The target is an Agenet-like domain-containing protein from Pseudomonadota.

Target sequence: MKSKIFLAAGILAALVTSASAQTVGDWVLGNYKGGAYWFPGVVEKTGNGTVTVVYDDGDRETVGLTAVRPYDWMIGMKVECNFQGQGNWYPGTISALAGETIGIAYDDGDKETTKTGRCRSR

Starting nanobody, numbered sequentially along its chain: EVQLQASGGGLVQAGGSLRLSCAASGSISSILTRAWYRQSPGKERELVAKSSDGGITYADSVKGRFTISNDAAKNTVDLQMNSLKPEDTAVYYCNAFLRLYVAGRVVFEDVWGQGTQVTVSS

Backbone model:
């Protein structure tokens, strides 16, 4: 498990007030396309008040600092996942987590082992 | 290391079809996305089609005519090009976008195959 890392890169890191620290190569949760949900991704680069996030499905987005937060998923947390990749999102609880592999106990009693990129949180 | 080998280009009359294939070798488990790009003389390289766990994306100019597909047994990503037009004339490049771990951190890398010429005559 990676500890939280304060971004130490240059003057830009010093301008980030109480926001979560982001370092190139860190896992984060990104607010994909400004929607209601947060998806796992990795910081690819930082800029003047911006962060480029590569999501687990390979999509990439350059966003402001308020659109990223620490990757804090752990067993017991509630998420929604795209069951079997079919495009419908169902609520469940994280039952296992190892790297990009996530186990889900869905609220309706179904279970699934899938990739973190098929899941999102609020 | 990932290496890509593209094939299938050639000369075809307008309205015809070609199928491009891109074989990947090496550490293929690191690949997040597979894609085809093309470049015409004097123009920037442009995305044609991209495939990842998050789905498939096509350039507007090729939707309905081109289809990207994966063949897991051959470890290839293919581009079926139908209803070809002279404006599809370009060098086509396959691409793999990698997520690697180096010294405990994520690093991203693009790998490119050699180009394959597609020429569509009127």
């Amino acid at each position: 498990m990676k500890s939280k890392i304060f971004l130490a890169a240059g003057i830009l890191a010093a301008l980030v007030t109480s926001a979560s620290a982001q370092t190139v190569g860190d896992w984060v949760l990104g607010n994909y396309k400004g929607g209601a949900y947060w998806f796992p991704g990795v910081v690819e680069k930082t800029g003047n008040g911006t962060v480029t996030v590569v999501y687990d499905d390979g999509d990439r987005e350059t966003v402001g600092l308020t659109a990223v937060r620490p990757y804090d998923w752990m067993i017991g947390m509630k998420v929604e996942c795209n069951f079997q990749g079919q495009g419908n999102w169902y609520p469940g609880t994280i039952s296992a987590l190892a790297g990009e592999t996530i186990g889900i106990a869905y609220d309706d009693g179904d279970k699934e082992t899938t990739k973190t990129g098929r899941c999102r949180s609020r | 290391e990932v290496q890509l080998q593209a094939s299938g280009g050639g000369l075809v009359q307008a309205g015809g079809s070609l199928r491009l294939s891109c074989a990947a070798s090496g550490s293929i488990s690191s690949i997040l996305t597979r894609a085809w790009y093309r470049q015409s003389p004097g123009k920037e390289r442009e995305l044609v089609a991209k495939s990842s766990d998050g789905g498939i994306t096509y350039a507007d100019s090729v939707k309905g005519r081109f289809t990207i597909s994966n063949d897991a047994a051959k470890n290839t990503v293919d581009l079926q090009m139908n209803s070809l037009k002279p404006e599809d004339t370009a060098v086509y490049y396959c691409n793999a976008f990698l997520r690697l771990y180096v010294a405990g951190r994520v690093v991203f890398e693009d790998v490119w195959g050699q180009g394959t010429q597609v020429t569509v005559s009127s």

Every structure and outcome here is a computed view of the interface, not a laboratory measurement.

## Trial 1: R99G

As far as binding the target goes, R99G in the binder's CDR3 loop is predicted to be detrimental. R99 rests against target W27 and forms salt bridges with target D56 and E100. Glycine offers neither reach nor positive charge, which probably explains why the variant has no reliable placement on the target. R99 stays.

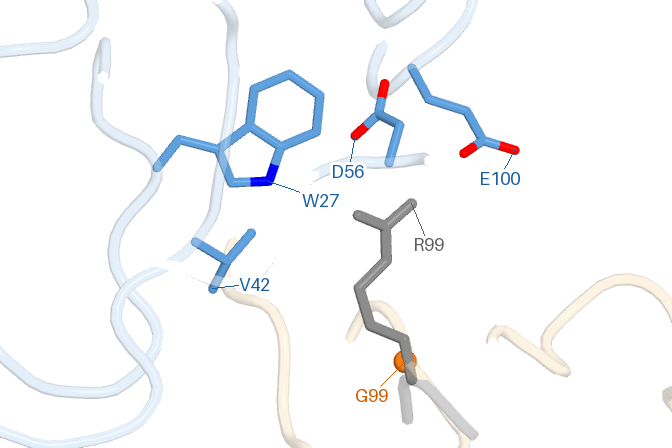
R99G beside target W27, V42, D56 and E100, with the old side chain gray, the new one orange and target residues blue. Here and below, any dashes link polar atoms that lie close in one sampled model; some don't hold up in repeat predictions, and the text doesn't count them.

## Trial 2: D53P, L100R, F108W

Combining D53P in CDR2 with L100R and F108W in CDR3 disfavors predicted binding. Beforehand, binder D53 pairs with target K115, binder F108 lies across target V42, E44 and V54, and binder L100 makes no lasting contact. Proline cannot keep the salt bridge, but the variant's position is uncertain and no single replacement can be blamed. None is kept.

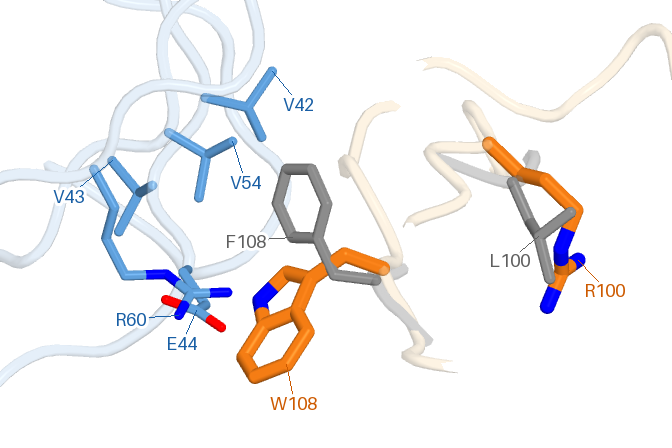
F108W and L100R laid onto the earlier pose, with target V42, E44, V54 and R60.

## Trial 3: D53P, Y101W

It seems that D53P and CDR3's Y101W, placed in the best design so far, are unfavorable to modelled binding. Binder Y101 only grazes target W27, and the variant docks too uncertainly to read new contacts. Proline removes the charge facing target K115 and restricts the backbone, either of which could hurt. The starting design stands.

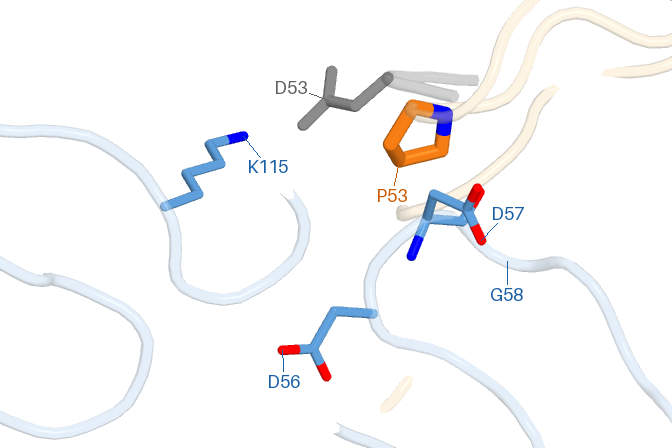
D53P laid onto the earlier pose, near target D56, D57, G58 and K115.

## Trial 4: D53E, R105K, F108L

If D53E, R105K and F108L are applied to the binder, binding is expected to go down. In CDR3, R105 forms a salt bridge with target D26 and a hydrogen bond to the backbone of target V24. All three replacements preserve charge or hydrophobicity, yet no convincing complex emerges, suggesting that side-chain shape matters too. They are discarded.

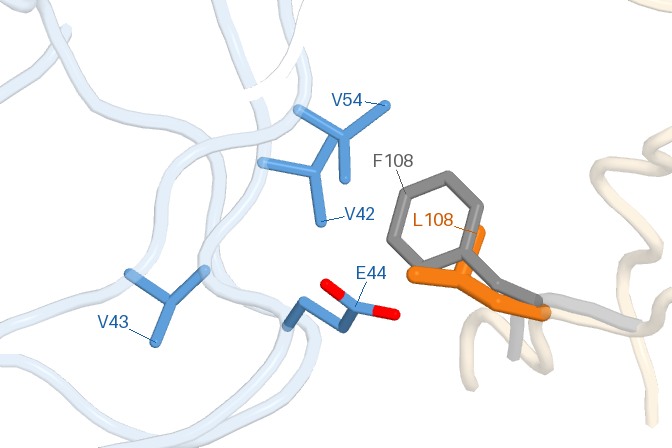
F108L laid onto the earlier pose, near target V42, V43, E44 and V54.

## Trial 5: T57I, V106P, F108W

Together, T57I in CDR2 and V106P and F108W in CDR3 seem to enhance predicted affinity. Binder V106 touches only target V42, whereas proline also reaches V24 and G25. W108 keeps the phenylalanine's partners with a larger ring, and binder position 57 has no steady contact before or after.

Elsewhere, binder D53 gains target G117 and R118, R99 trades target W27 for V42, and R105 loses its salt bridge. Broader packing may explain the gain, though the replacements are not separated here. All three are carried forward.

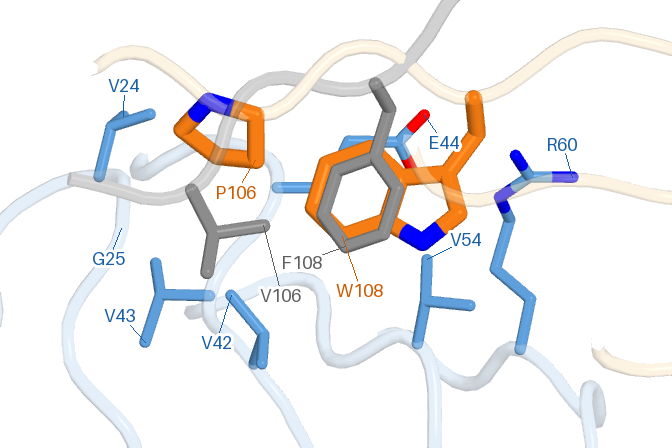
F108W and V106P with target V24, G25, V42, E44 and V54.

## Trial 6: Y101W

With Y101W tried alone, modelled binding rises. The tyrosine now only brushes target V42, while tryptophan settles against target G25, W27 and V42, and binder R99 regains W27. The broader ring plausibly covers this largely nonpolar patch better. Y101W is kept, and its earlier setback may reflect the accompanying D53P or the different background.

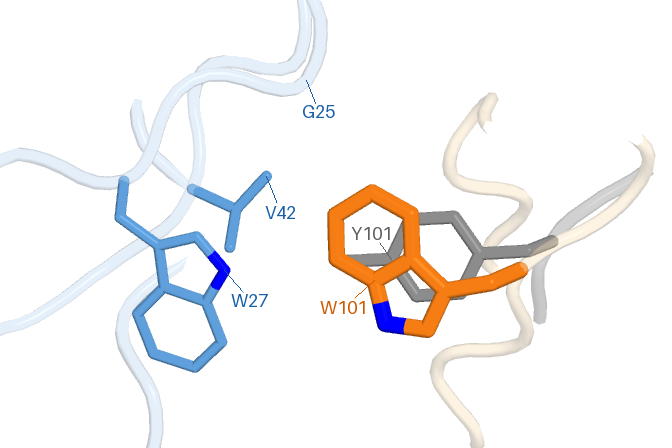
Y101W with target G25, W27 and V42.

## Trial 7: G54T

For binding the target, G54T in CDR2 is predicted to be highly beneficial. Glycine scarcely reaches target D57 and G117. Threonine fits against target F39, D57 and W89 and hydrogen-bonds to D57. Its methyl and hydroxyl groups appear well matched to a site that is part aromatic and part acidic. T54 joins the best design so far.

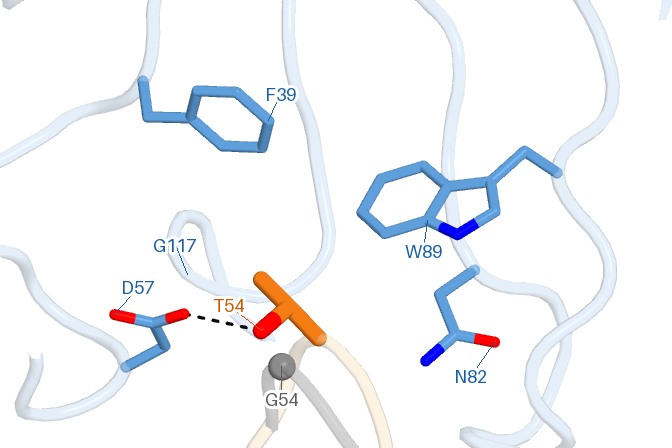
G54T with target F39, D57, N82, W89 and G117.

## Trial 8: S52I, D53T

Placing S52I and D53T within CDR2 strongly disfavors predicted binding. Binder D53 now forms salt bridges with target K115 and R118, leans on G117 and R118, and makes a backbone hydrogen bond to target N82. Threonine retains only glancing contacts, and I52 loosens the serine's contact with target D57. Lost charge pairing is a plausible cause, although isoleucine may contribute. Both are dropped.

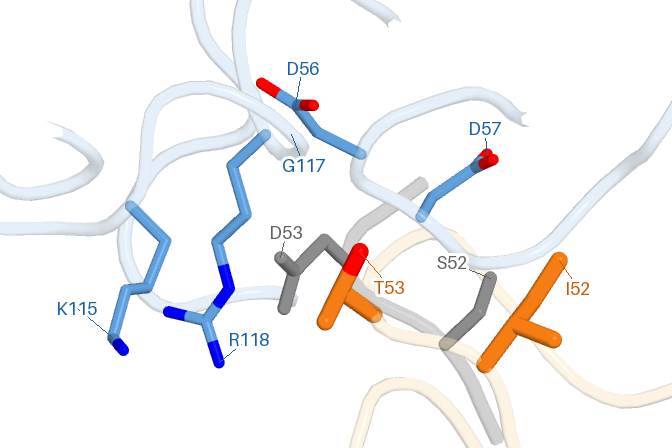
D53T and S52I with target D57, K115, G117 and R118.

## Trial 9: F97E

It seems that F97E, in CDR3 of the best design so far, is very unfavorable to computed binding. F97 covers target V54 and G58, while the glutamate variant finds no dependable binding position. Putting a charge against this nonpolar spot, close to several target aspartates, is probably costly. F97 remains.

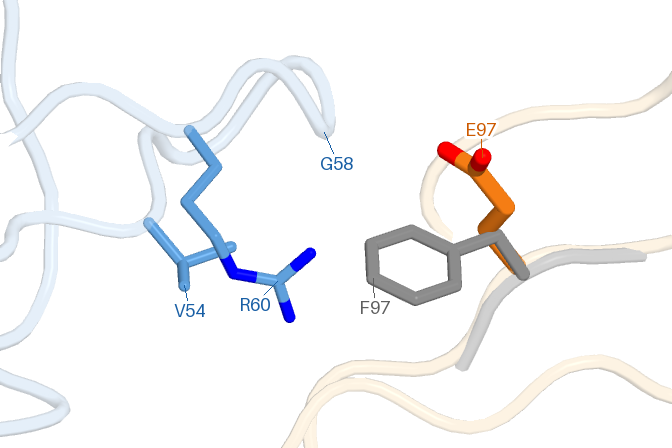
F97E laid onto the earlier pose, near target V54, G58 and R60.

## Trial 10: W108F

If the reversal W108F is applied, binding is predicted to go down. Phenylalanine still meets target V42, E44 and V54, but binder W101 loses contact with target W27. This isolates a benefit of tryptophan at 108, perhaps because its larger ring helps seat the rest of CDR3. W108 is retained.

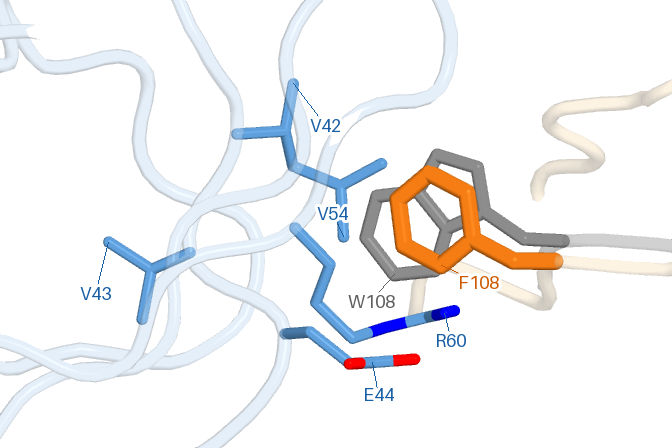
W108F with target V42, E44, V54 and R60.

## Trial 11: D53Y

D53Y seems to diminish predicted affinity. Tyrosine lies against target D57, K115, G117 and R118 and preserves the backbone hydrogen bond to N82, but both salt bridges disappear. Binder T54 gains a backbone hydrogen bond to target N82 while losing target F39. The added contacts apparently fail to repay these losses, so D53 stays.

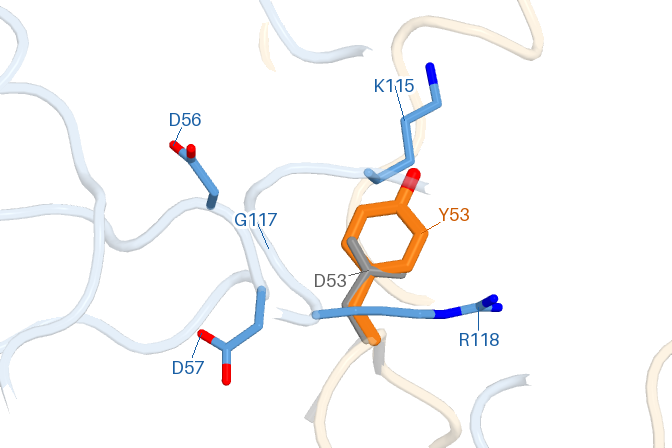
D53Y with target D57, K115, G117 and R118.

## Trial 12: T33N, S52T

With T33N in CDR1 and S52T in CDR2, computed binding rises. Binder T33 only skims target D57 and G58, whereas asparagine hydrogen-bonds to the D57 backbone. T52 touches target D57 less than serine does. The amide's new bond is the likelier explanation, but neither replacement is tested alone. Both are carried forward.

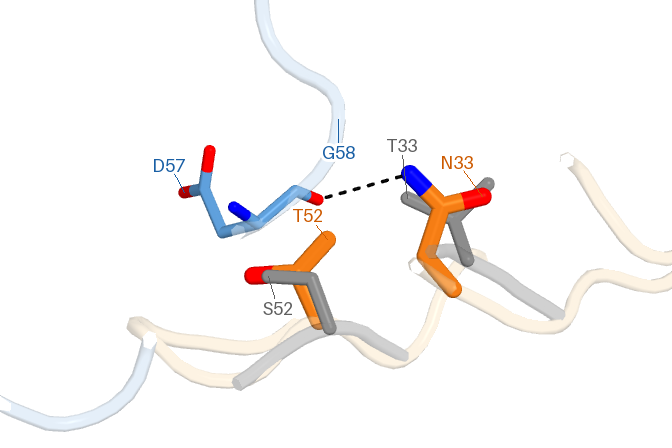
T33N and S52T with target D57 and G58.

## Trial 13: T52N, D53L, W101S

As far as predicted binding goes, T52N, D53L and W101S together are severely detrimental. N52 sits more fully against target D57. L53 touches target D57, K115, G117 and R118, with a backbone hydrogen bond to R118 but no salt bridges. S101 holds none of the tryptophan's contacts.

Binder N33 also loses its hydrogen bond, T54 loses target F39, and R99 loses target W27. Weakening all three loops probably accounts for the size of the drop. Nothing is kept.

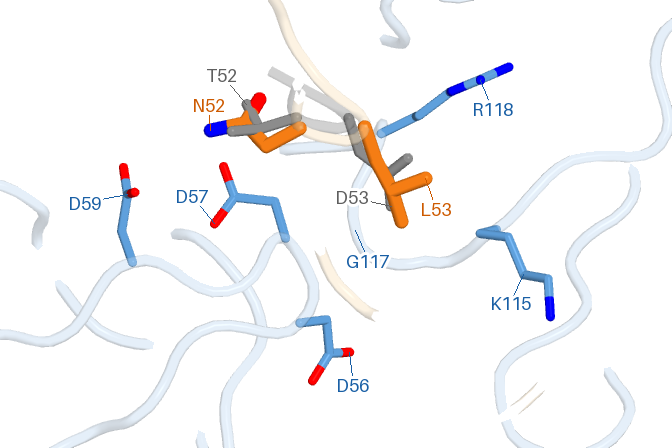
D53L and T52N with target D57, D59, K115, G117 and R118.

## Trial 14: D53K, T54K, F97G

Introducing D53K, T54K and F97G into the binding region heavily disfavors modelled binding. The variant cannot be placed reliably, so only the old contacts guide us. One lysine would face the positive target K115 and R118, the other replaces the compact threonine beside target F39 and W89, and glycine removes the ring over target V54. Any of these could hurt, and all are discarded.

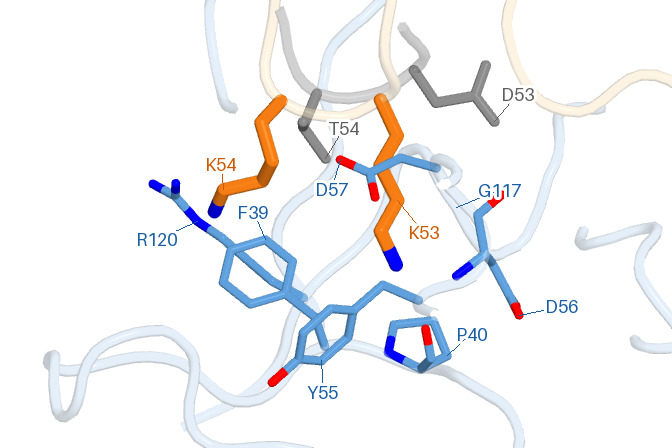
D53K and T54K laid onto the earlier pose, near target F39, Y55, D57, G117 and R120.

## Trial 15: D53E, W101Y

It seems that D53E and W101Y, placed in the best design so far, are very unfavorable to predicted binding. Glutamate keeps both salt bridges and the bond to target N82 but no longer rests on target G117. Y101 barely reaches target V42, and binder R99 loses target W27. Since charge pairing survives, lost packing is the likely cause, consistent with trial 6, though the longer acid may share the blame. Neither is kept.

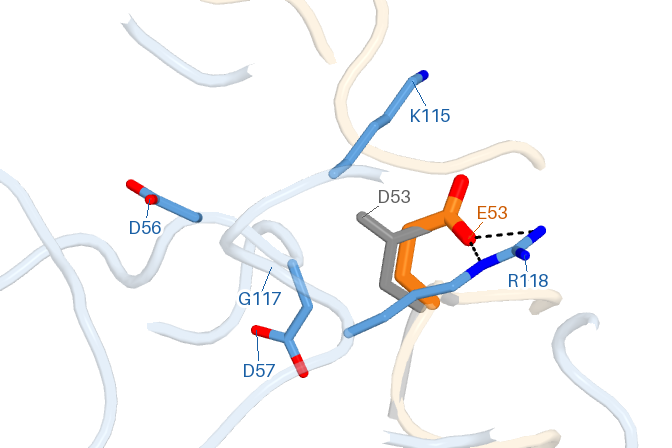
D53E with target D57, K115, G117 and R118.

## Trial 16: S29T, D53N, P106R

If S29T, D53N and P106R are applied, binding is expected to fall sharply. S29 in CDR1 has no stable contact to lose. Asparagine removes the charge that pairs with target K115 and R118, while arginine brings a long, charged chain where proline meets target V24, G25 and V42. Either could explain the lack of a well-defined complex. All three are dropped.

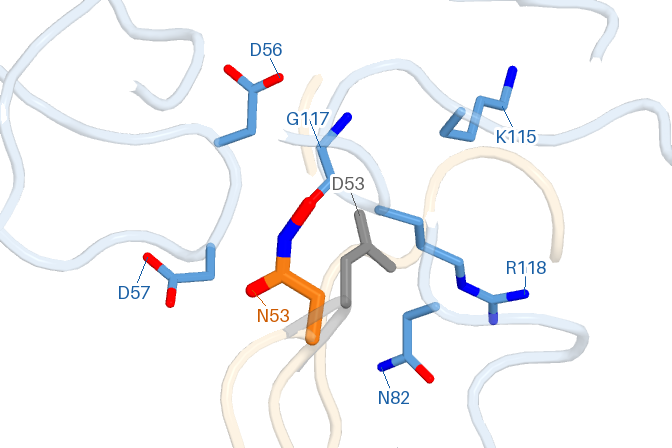
D53N laid onto the earlier pose, near target N82, K115, G117 and R118.

## Trial 17: D53Y

D53Y, now alongside binder N33 and T52, again seems to diminish computed affinity. Tyrosine makes the same contacts as in trial 11 and forfeits both salt bridges. This time binder T54 keeps target F39, which points more directly to the missing negative charge. D53 is retained.

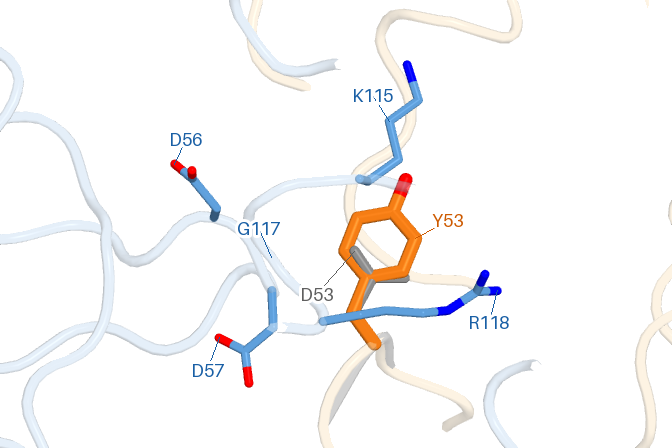
D53Y with target D56, D57, K115, G117 and R118.

## What the predictions favor

The best design overall comes from trial 12 and is predicted to bind far better than the start. It carries T33N, S52T, G54T, T57I, Y101W, V106P and F108W.

Final sequence: EVQLQASGGGLVQAGGSLRLSCAASGSISSILNRAWYRQSPGKERELVAKSTDTGIIYADSVKGRFTISNDAAKNTVDLQMNSLKPEDTAVYYCNAFLRLWVAGRPVWEDVWGQGTQVTVSS

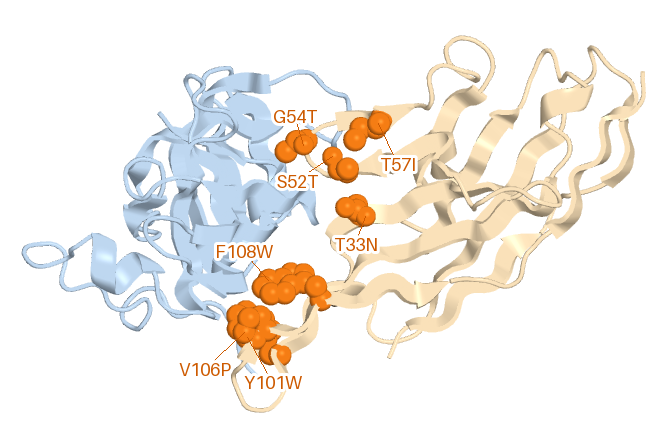
The final complex, with the target pale blue, the binder pale orange and side chains that differ from the start as orange spheres.

In CDR2, the predictions favor aspartate at 53, facing target K115 and R118, and a compact, hydrogen-bonding threonine at 54, against target F39, D57 and W89. In CDR3, they favor arginine at 99 for target D56 and E100, phenylalanine at 97 over target V54 and G58, and broad tryptophan rings at 101 and 108 around target V42.

Binder P106 extends that packing to target V24 and G25, and N33 bonds to the backbone of target D57, although both are supported only in combinations. Binder L32 rests on target G58 but is never varied, and the contacts show no clear benefit from T52 or I57.

The predictions argue against giving up the salt bridges at binder positions 53 and 99, putting an acid at 97, or shrinking the rings at 101 and 108. Even conservative replacements deserve caution, since this surface appears to select for shape as well as charge.